Nanobody design against the sheet face of ribosomal protein bS6

The nanobody covers a beta-sheet face of bS6, a protein of the bacterial small ribosomal subunit. Methionine, leucine and aromatic side chains lie exposed on this face, with acidic and basic residues around them. All structures here are computed, and every change in binding is a model's assessment of the interface, not a measurement.

Target sequence: MRPYELMVLIHPDTEEVKAQVDEISEVIKGLGGEFLKADIWGKRRLAYPVNKQIEGYYALLDFNLEPSKVSEIDRLLKLRDRVLRHLIVRLDEE

Starting nanobody: QVQLVESGGGLVQVGGSLRLSCVVSGSVSILAAIGWYRQAPGKRREMVADIFVFGDTDYAGSVKGRFTISRDNAKKTSYLQMNNVKPEDTGVYYCRLRGSREYWGQGTQVTVSS

Predicted structure:
Amino acid sequence: MRPYELMVLIHPDTEEVKAQVDEISEVIKGLGGEFLKADIWGKRRLAYPVNKQIEGYYALLDFNLEPSKVSEIDRLLKLRDRVLRHLIVRLDEE
Amino acid sequence: QVQLVESGGGLVQVGGSLRLSCVVSGSVSILAAIGWYRQAPGKRREMVADIFVFGDTDYAGSVKGRFTISRDNAKKTSYLQMNNVKPEDTGVYYCRLRGSREYWGQGTQVTVSS
């Protein structure tokens, strides 16, 4: 397994942002990953609209996962209605 | 080992301009928020500007319209463009990276002279 960090932008009308983050952590675990922590940074006004939203919640997740499973995380996050955008970075790459 | 190295500080005349740089190195993501803070002698460290990975920014009211924060993700670098500087902008400017952990640079001195 290798260390990853995920930033998600969550829909501003989400009533329970932590619940959405917890569901994402379960997706990671379901792929054999090790969820380490999440940090919810709160709602922010965006520099430009994303899916017609001008605001969103930032959440940062740290986890370990097999590199071969990262494309599946990417795919599953794209299917989630409350996830407006995400970025995944491998922490031990140059 | 993560390092944040600020540069570009120095002496600048009132009304002048200065550009600060913060280079991030080590095994750390660029998904973190990058910010600039400053501390004048005898004062608390205060936020100057923050920039988030999707490009949104925050500025302290005292610098809004005069300072611009930016980031170059390919170079893992943040810039603070300081325009129309005032004596109250004098202080040590620190770069801050906030992600899974918090990192601070060593600071760079900015001195505004009349």
């Amino acid at each position: 397994m290798r260390p990853y960090e995920l930033m998600v932008l969550i829909h501003p009308d989400t009533e329970e942002v932590k619940a959405q983050v917890d569901e994402i952590s379960e997706v990671i675990k379901g792929l054999g990953g090790e969820f380490l922590k999440a940090d919810i940074w709160g709602k922010r006004r965006l520099a430009y609209p994303v899916n017609k939203q001008i605001e969103g919640y930032y959440a940062l997740l740290d986890f370990n996962l097999e590199p071969s499973k990262v494309s599946e995380i990417d795919r599953l996050l794209k299917l989630r209605d409350r996830v407006l955008r995400h970025l995944i970075v491998r922490l031990d790459e140059e | 080992q993560v390092q944040l190295v600020e540069s570009g500080g120095g002496l600048v005349q009132v009304g002048g301009s200065l550009r600060l740089s913060c280079v991030v190195s080590g095994s750390v993501s660029i998904l973190a928020a990058i910010g600039w803070y400053r501390q004048a002698p005898g004062k608390r460290r205060e936020m100057v500007a923050d920039i988030f990975v999707f490009g949104d920014t925050d500025y302290a009211g005292s610098v809004k319209g005069r300072f611009t924060i930016s980031r170059d993700n390919a170079k893992k670098t943040s810039y603070l463009q300081m325009n129309n500087v005032k004596p109250e902008d004098t202080g040590v400017y620190y770069c801050r990276l906030r992600g899974s952990r918090e990192y601070w640079g060593q600071g760079t001195q900015v001195t505004v002279s009349s």

Numbering runs sequentially along each chain and follows no antibody scheme. Mutations are always in the nanobody. Each candidate is made from the template, meaning the best design so far, which at first is the starting nanobody. Its three binding loops all reach the target: CDR1 lies near target E5 and V89, CDR2 near target R44 and Y58, and CDR3 near target K37 and D62.

The first candidate is F54Y/S100R. F54 in CDR2 rests against target M7, L9, Y58, R85 and L87, while S100 in CDR3 hydrogen-bonds to target K37 and D62. On this prediction, the pair would make binding weaker, so the template stays. R100 forms a salt bridge with target D62, but Y54 loses target M7 and L87. The added hydroxyl may suit that nonpolar patch poorly, though either mutation could be responsible.

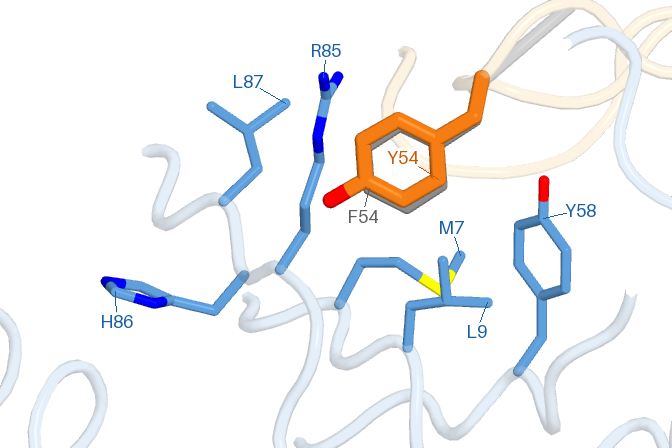
F54Y beside target M7, L9, Y58 and L87, with the old side chain gray, the new one orange and target residues blue. The close-ups each come from a single predicted structure, whose polar contacts are dashed; only those that persist from model to model count as bonds in the text.

F52W/D58F changes two CDR2 residues: F52 lies against target R44 and Y58, and D58 forms a salt bridge with that arginine. In the model, the pair neither helps nor hurts binding appreciably, and it is not kept. The nanobody shifts, W52 adds target W41, and F58 has no lasting contact. A gain may offset a loss, or the salt bridge may matter little.

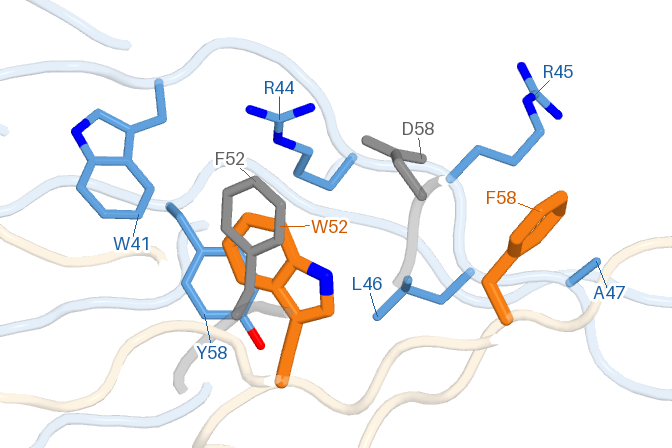
F52W/D58F with target W41, R44 and Y58.

L31I/F54N alters L31 in CDR1, which touches target E5, L6, M7, L87 and V89, along with the F54 ring on the adjoining patch. When these mutations are introduced, the predicted complex is far weaker, and both are dropped. The model cannot place the nanobody reliably, so there are no new contacts to interpret. Trading a large ring for a small polar amide is a plausible cause, but it is not isolated.

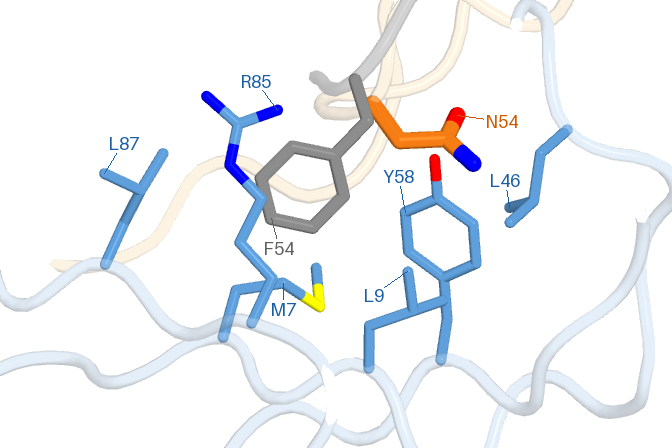
F54N laid onto the template's pose, near target M7, L9, Y58 and L87.

D58G/S100G removes the side chains that pair with target R44 and hydrogen-bond to target D62. This is predicted to weaken binding, and the template is unchanged. G100 makes backbone hydrogen bonds with target E5 and K37, and nanobody D50 picks up target R44, while CDR1 loses several contacts. Two glycines may also leave the loops too flexible.

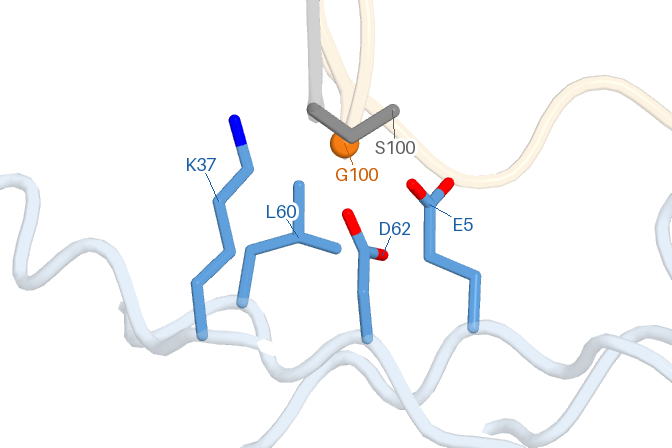
S100G with target E5, K37, L60 and D62.

A33G/G99D involves two residues with only glancing contacts, A33 with target W41 and G99 with target D39, W41 and L60. The pair hurts computed binding badly and is discarded. Neither new residue holds a contact. Such small losses do not explain so large a drop; repulsion between the new aspartate and target D39, or altered loop shape, might.

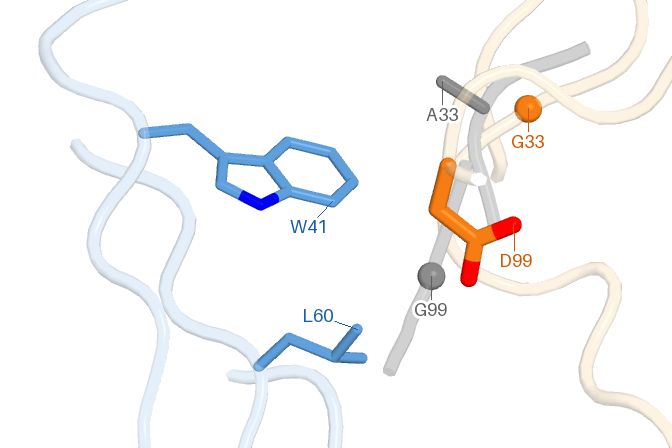
A33G/G99D near target W41 and L60.

F54Q/G55F moves the aromatic ring along by one position, from F54 on the patch around target M7 to G55, which only brushes target A47. With this change, the modelled complex is much weaker, and the template stands. No dependable binding arrangement emerges. A ring next door apparently cannot stand in for F54, or the loop may need its glycine to turn.

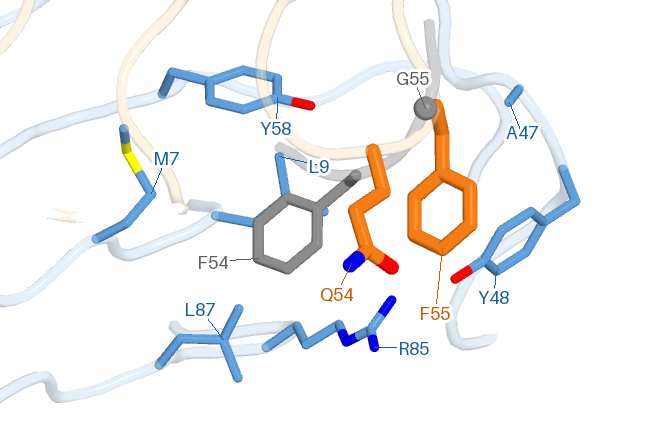
F54Q/G55F laid onto the template's pose, near target M7, A47, Y48 and Y58.

D56P replaces a CDR2 aspartate that forms a salt bridge with target R44, hydrogen-bonds to target Y58 and lies against target L46. On this prediction, D56P would make binding far weaker, and it is not kept. The nanobody's position becomes uncertain. Proline offers neither the charge nor the side-chain hydrogen bond, and it restricts the backbone, any of which could account for the loss.

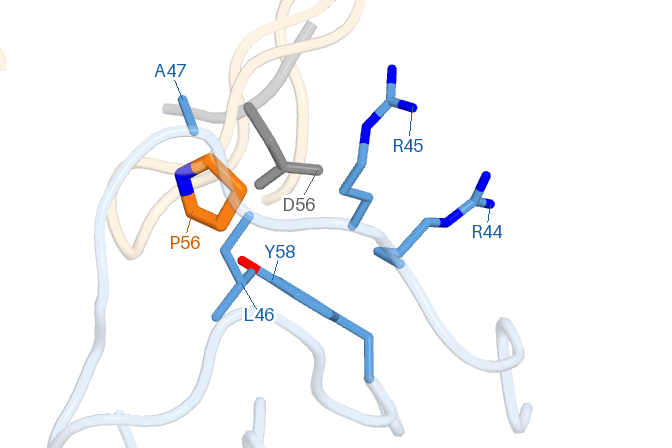
D56P with target R44, L46, A47 and Y58.

L31K puts a lysine in place of the leucine that touches target E5, L6, M7, L87 and V89. Evaluated in the model, it hurts binding, so the leucine stays. K31 finds no stable partner, even with target E5 nearby, and nanobody S29 loses its contacts as I30 meets target L87. The likely reason is that a charge is costly to bury on this mostly nonpolar surface.

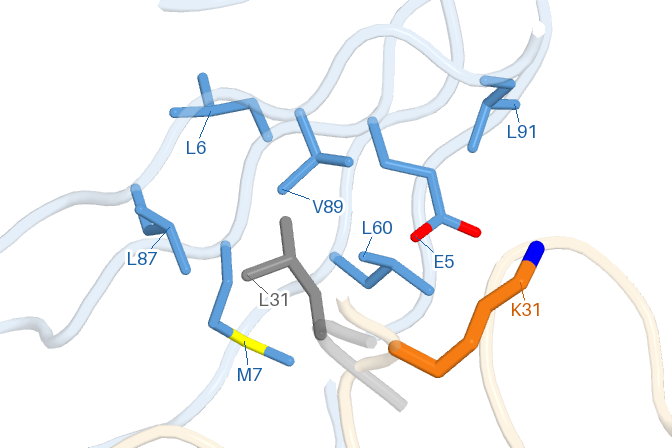
L31K with target E5, M7, L87 and V89.

S27N/A32L enlarges two CDR1 residues, S27 at the fringe of target L91 and D92, and A32 in faint contact with target W41. When the pair is introduced, the predicted complex is tighter, and this candidate becomes the template. N27 meets target D92, and L32 settles against target E5 and M7. Nanobody I30 takes over target V89 from S29, which also lets go of target E5, while S100 now lies against that glutamate. The leucine probably covers surface that alanine cannot reach, although N27 may share the credit.

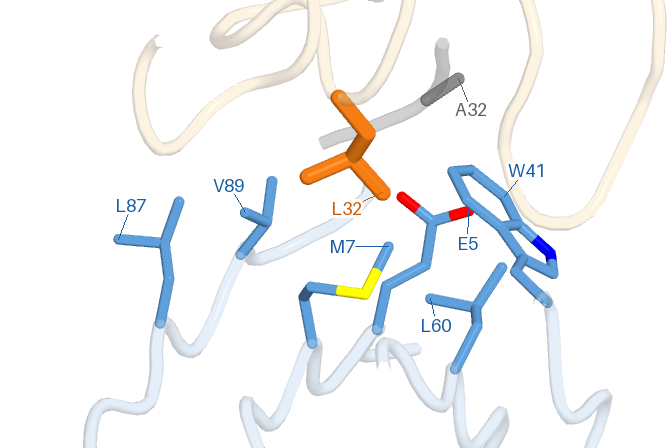
A32L with target E5, M7, W41 and L60.

L32V/R98I shortens that leucine on target E5 and M7 and replaces R98 of CDR3, which leans on target W41. Binding is expected to be far weaker, so neither mutation is carried forward. The model gives no trustworthy placement. Both new side chains are shorter and branch close to the backbone, so they may fail to reach their partners.

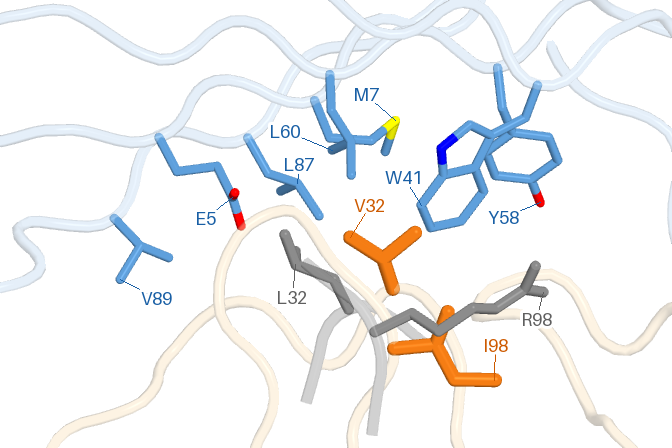
L32V/R98I with target E5, M7 and W41.

V53P/D58N changes V53, which skims target M7, Y58 and L87, and neutralizes the D58 that pairs with target R44. The combination greatly hurts predicted binding and is set aside. P53 presses against target M7, W41 and Y58, but N58 has no steady partner. The nanobody moves, and its N27, I30 and L32 each lose a contact. Proline may reshape CDR2 at the expense of the CDR1 fit.

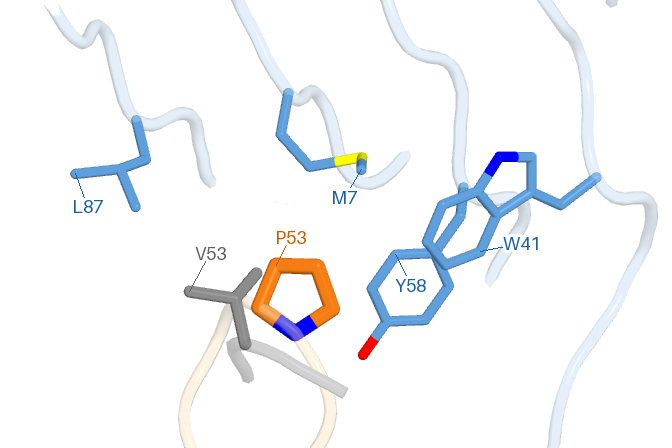
V53P with target M7, W41, Y58 and L87.

N27H/S100I replaces N27, next to target D92, and S100, which in this template hydrogen-bonds to target E5 through both backbone and side chain. With both in place, the computed complex is weaker, and the template is retained. H27 touches target E94. I100 keeps the backbone bond and contacts target E5, K37, L60 and D62. A nonpolar side chain among so many charges may be a poor exchange for the hydroxyl.

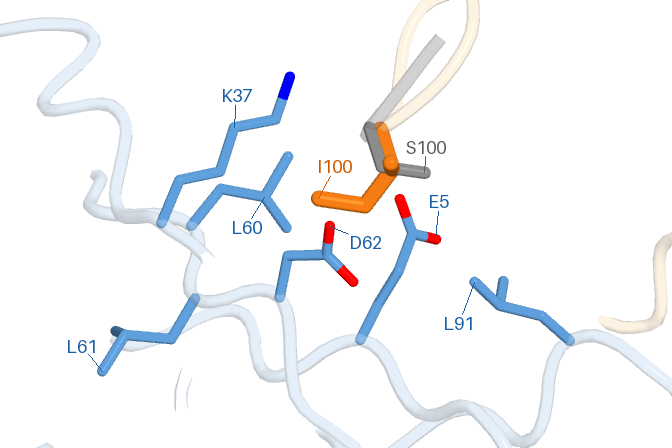
S100I with target E5, K37, L60 and D62.

F52S/S100T removes the ring now lying against target W41, R44 and Y58, and adds a methyl group to the serine bonded to target E5. On this prediction, binding would be far weaker, and both are dropped. S52 reaches only target Y58, with a hydrogen bond, and T100 leaves target E5 for the stretch from K37 to D39 and for D62. Nanobody D56 also loses its salt bridge. Bulk at position 52 may help seat CDR2, though the threonine could contribute to the loss.

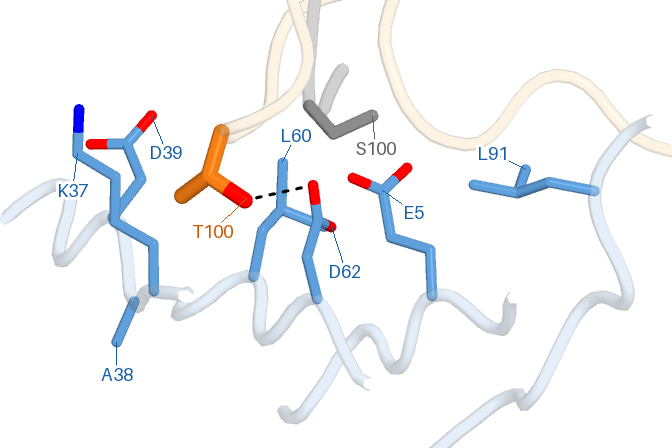
S100T with target E5, K37, D39 and D62.

F54T/R98S puts short polar side chains in place of the ring on the patch around target M7 and Y58 and the arginine on target W41. Predicted binding is far weaker, and the template stays. The model settles on no convincing position for the nanobody. Neither new side chain is likely to cover the surface its predecessor does, and either could account for the drop.

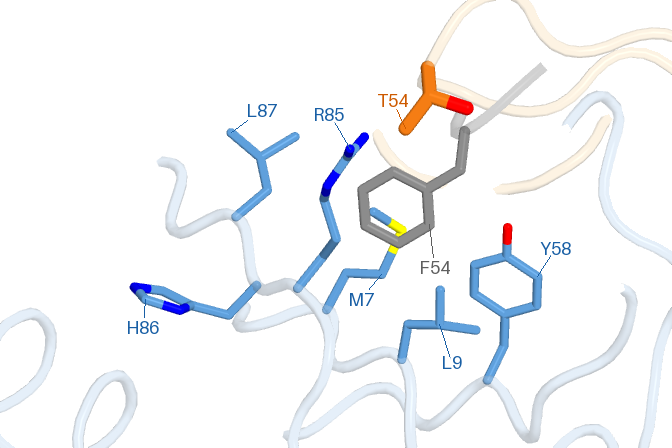
F54T with target M7, L9, Y58, R85 and L87.

N27K/S100N again changes the residues touching target D92 and E5. The pair leaves modelled binding about the same and is not adopted. K27 only grazes the end of the target chain, while N100 stays against target E5 and makes backbone hydrogen bonds to it and to target K37. This suggests that the contact with target D92 is dispensable and that position 100 accepts another small polar residue.

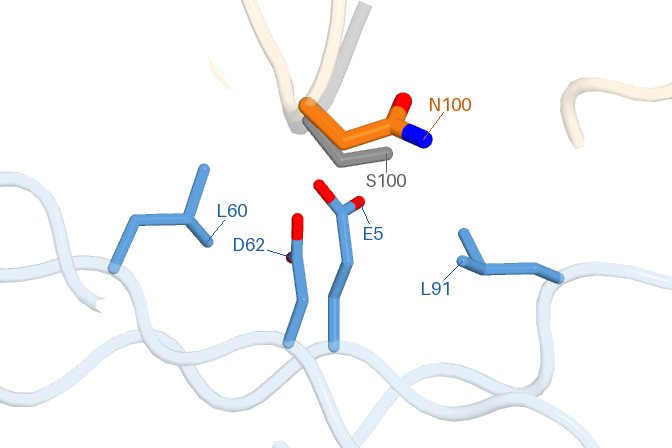
S100N with target E5, L60, D62 and L91.

V53I/T57V alters two lightly engaged CDR2 residues, V53 near target M7, Y58 and L87, and T57 near target R44. When the mutations are introduced, the predicted complex is weaker, so the template holds. I53 gains firmer contact with target L87, and V57 has none that persists. The contacts do not explain this result.

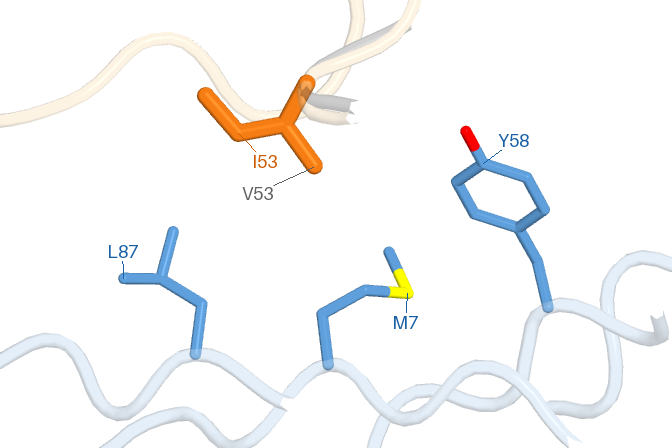
V53I with target M7, Y58 and L87.

N27Y/F54W places larger aromatic residues at N27, beside target D92, and at F54, which now touches target M7, L9, Y58, R85, H86 and L87. The pair is predicted to strengthen binding and becomes part of the template. Y27 rests on target E94, and W54 spans target M7, V8, L9, Y58, R85 and H86. The broad indole ring may fill this patch more fully while staying largely nonpolar, but its effect cannot be separated from that of Y27.

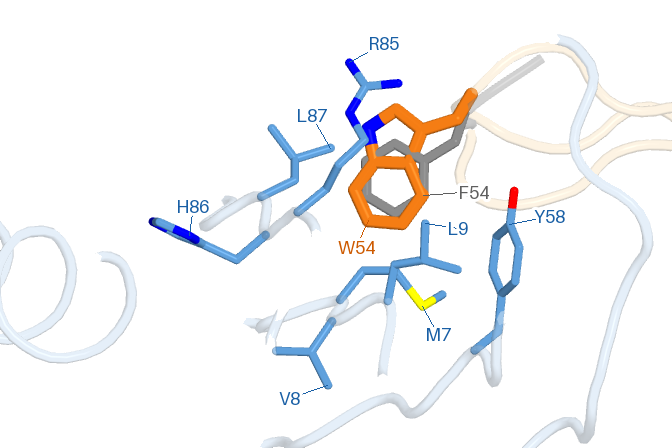
F54W with target M7, V8, L9, Y58, R85 and H86.

S29T/D56R changes S29, loosely near target V89 and the end of the target chain, and reverses the charge of D56, the partner of target R44 and Y58. In the model, this hurts binding severely, and the candidate is discarded. No reliable complex is predicted. An arginine facing target R44 would probably be repelled, a reading consistent with the loss seen for D56P alone.

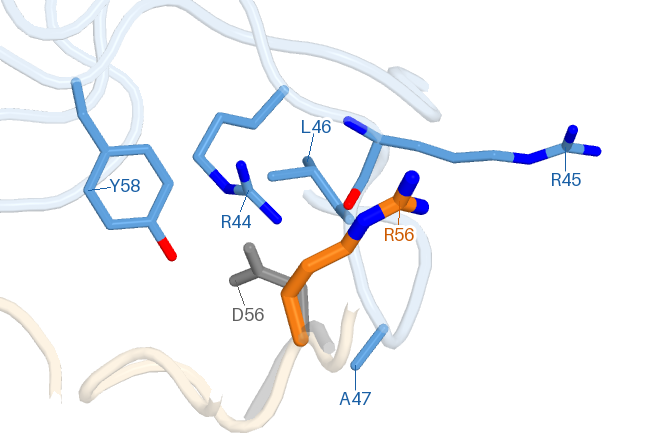
D56R laid onto the template's pose, near target R44, L46 and Y58.

F52M swaps the ring against target W41, R44 and Y58 for a flexible nonpolar chain. When F52M is introduced, the predicted complex is tighter, and the mutation is kept. M52 touches the same residues. Nanobody D50 replaces D58 in a salt bridge with target R44, and W54 loses target V8. Methionine may mould itself to this site better than a rigid ring while supplying bulk that serine lacks.

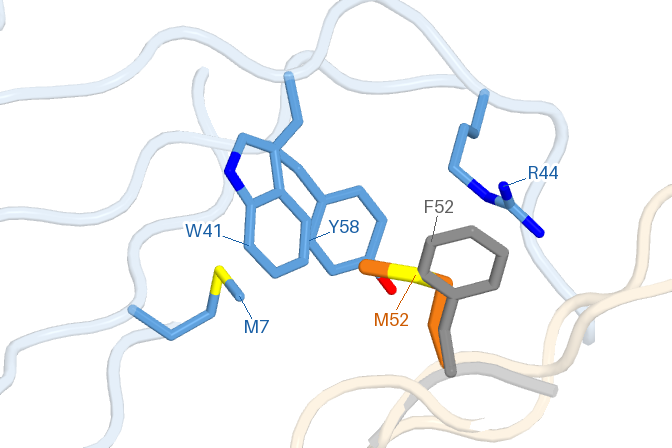
F52M with target M7, W41, R44 and Y58.

The best design overall carries S27Y/A32L/F52M/F54W. It is predicted to bind far better than the starting nanobody, and its interface is modelled with confidence.

Final nanobody: QVQLVESGGGLVQVGGSLRLSCVVSGYVSILLAIGWYRQAPGKRREMVADIMVWGDTDYAGSVKGRFTISRDNAKKTSYLQMNNVKPEDTGVYYCRLRGSREYWGQGTQVTVSS

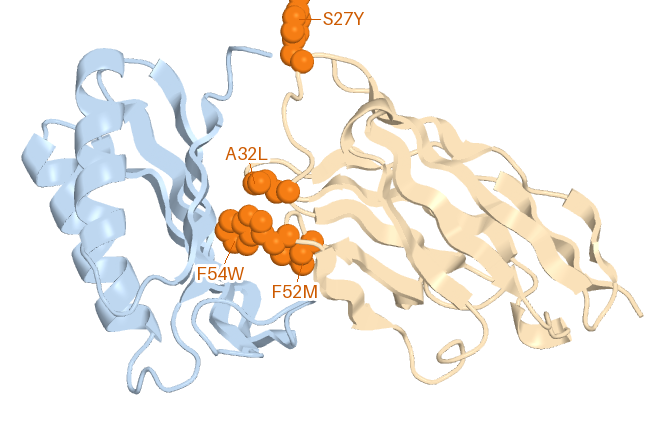
The whole final complex, with the target pale blue, the nanobody pale orange and the side chains that differ from the start as orange spheres.

The predictions favor a binder that covers the nonpolar middle of this sheet with sizeable hydrophobic side chains. That means tryptophan or phenylalanine at 54 over target M7, L9, Y58 and L87, methionine at 52 against target W41, R44 and Y58, and leucine at 32 on target E5 and M7. Nanobody I30 and V53 add cover on target L87, and A33 and R98 meet target W41. Of the retained mutations, only F52M is tested alone.

Around that core, the predictions favor aspartate at 56 to engage target R44 and Y58, supported by nanobody D50, and a small polar residue such as serine at 100 beside target E5 and D62. Position 27, by the end of the target chain, appears more tolerant. The clearest things to avoid are proline at 56 and lysine at 31. Paired mutations also argue, less directly, against a positive charge at 56, small or polar residues at 52 and 54, proline at 53, an acid at 99, and arginine or beta-branched residues at 100.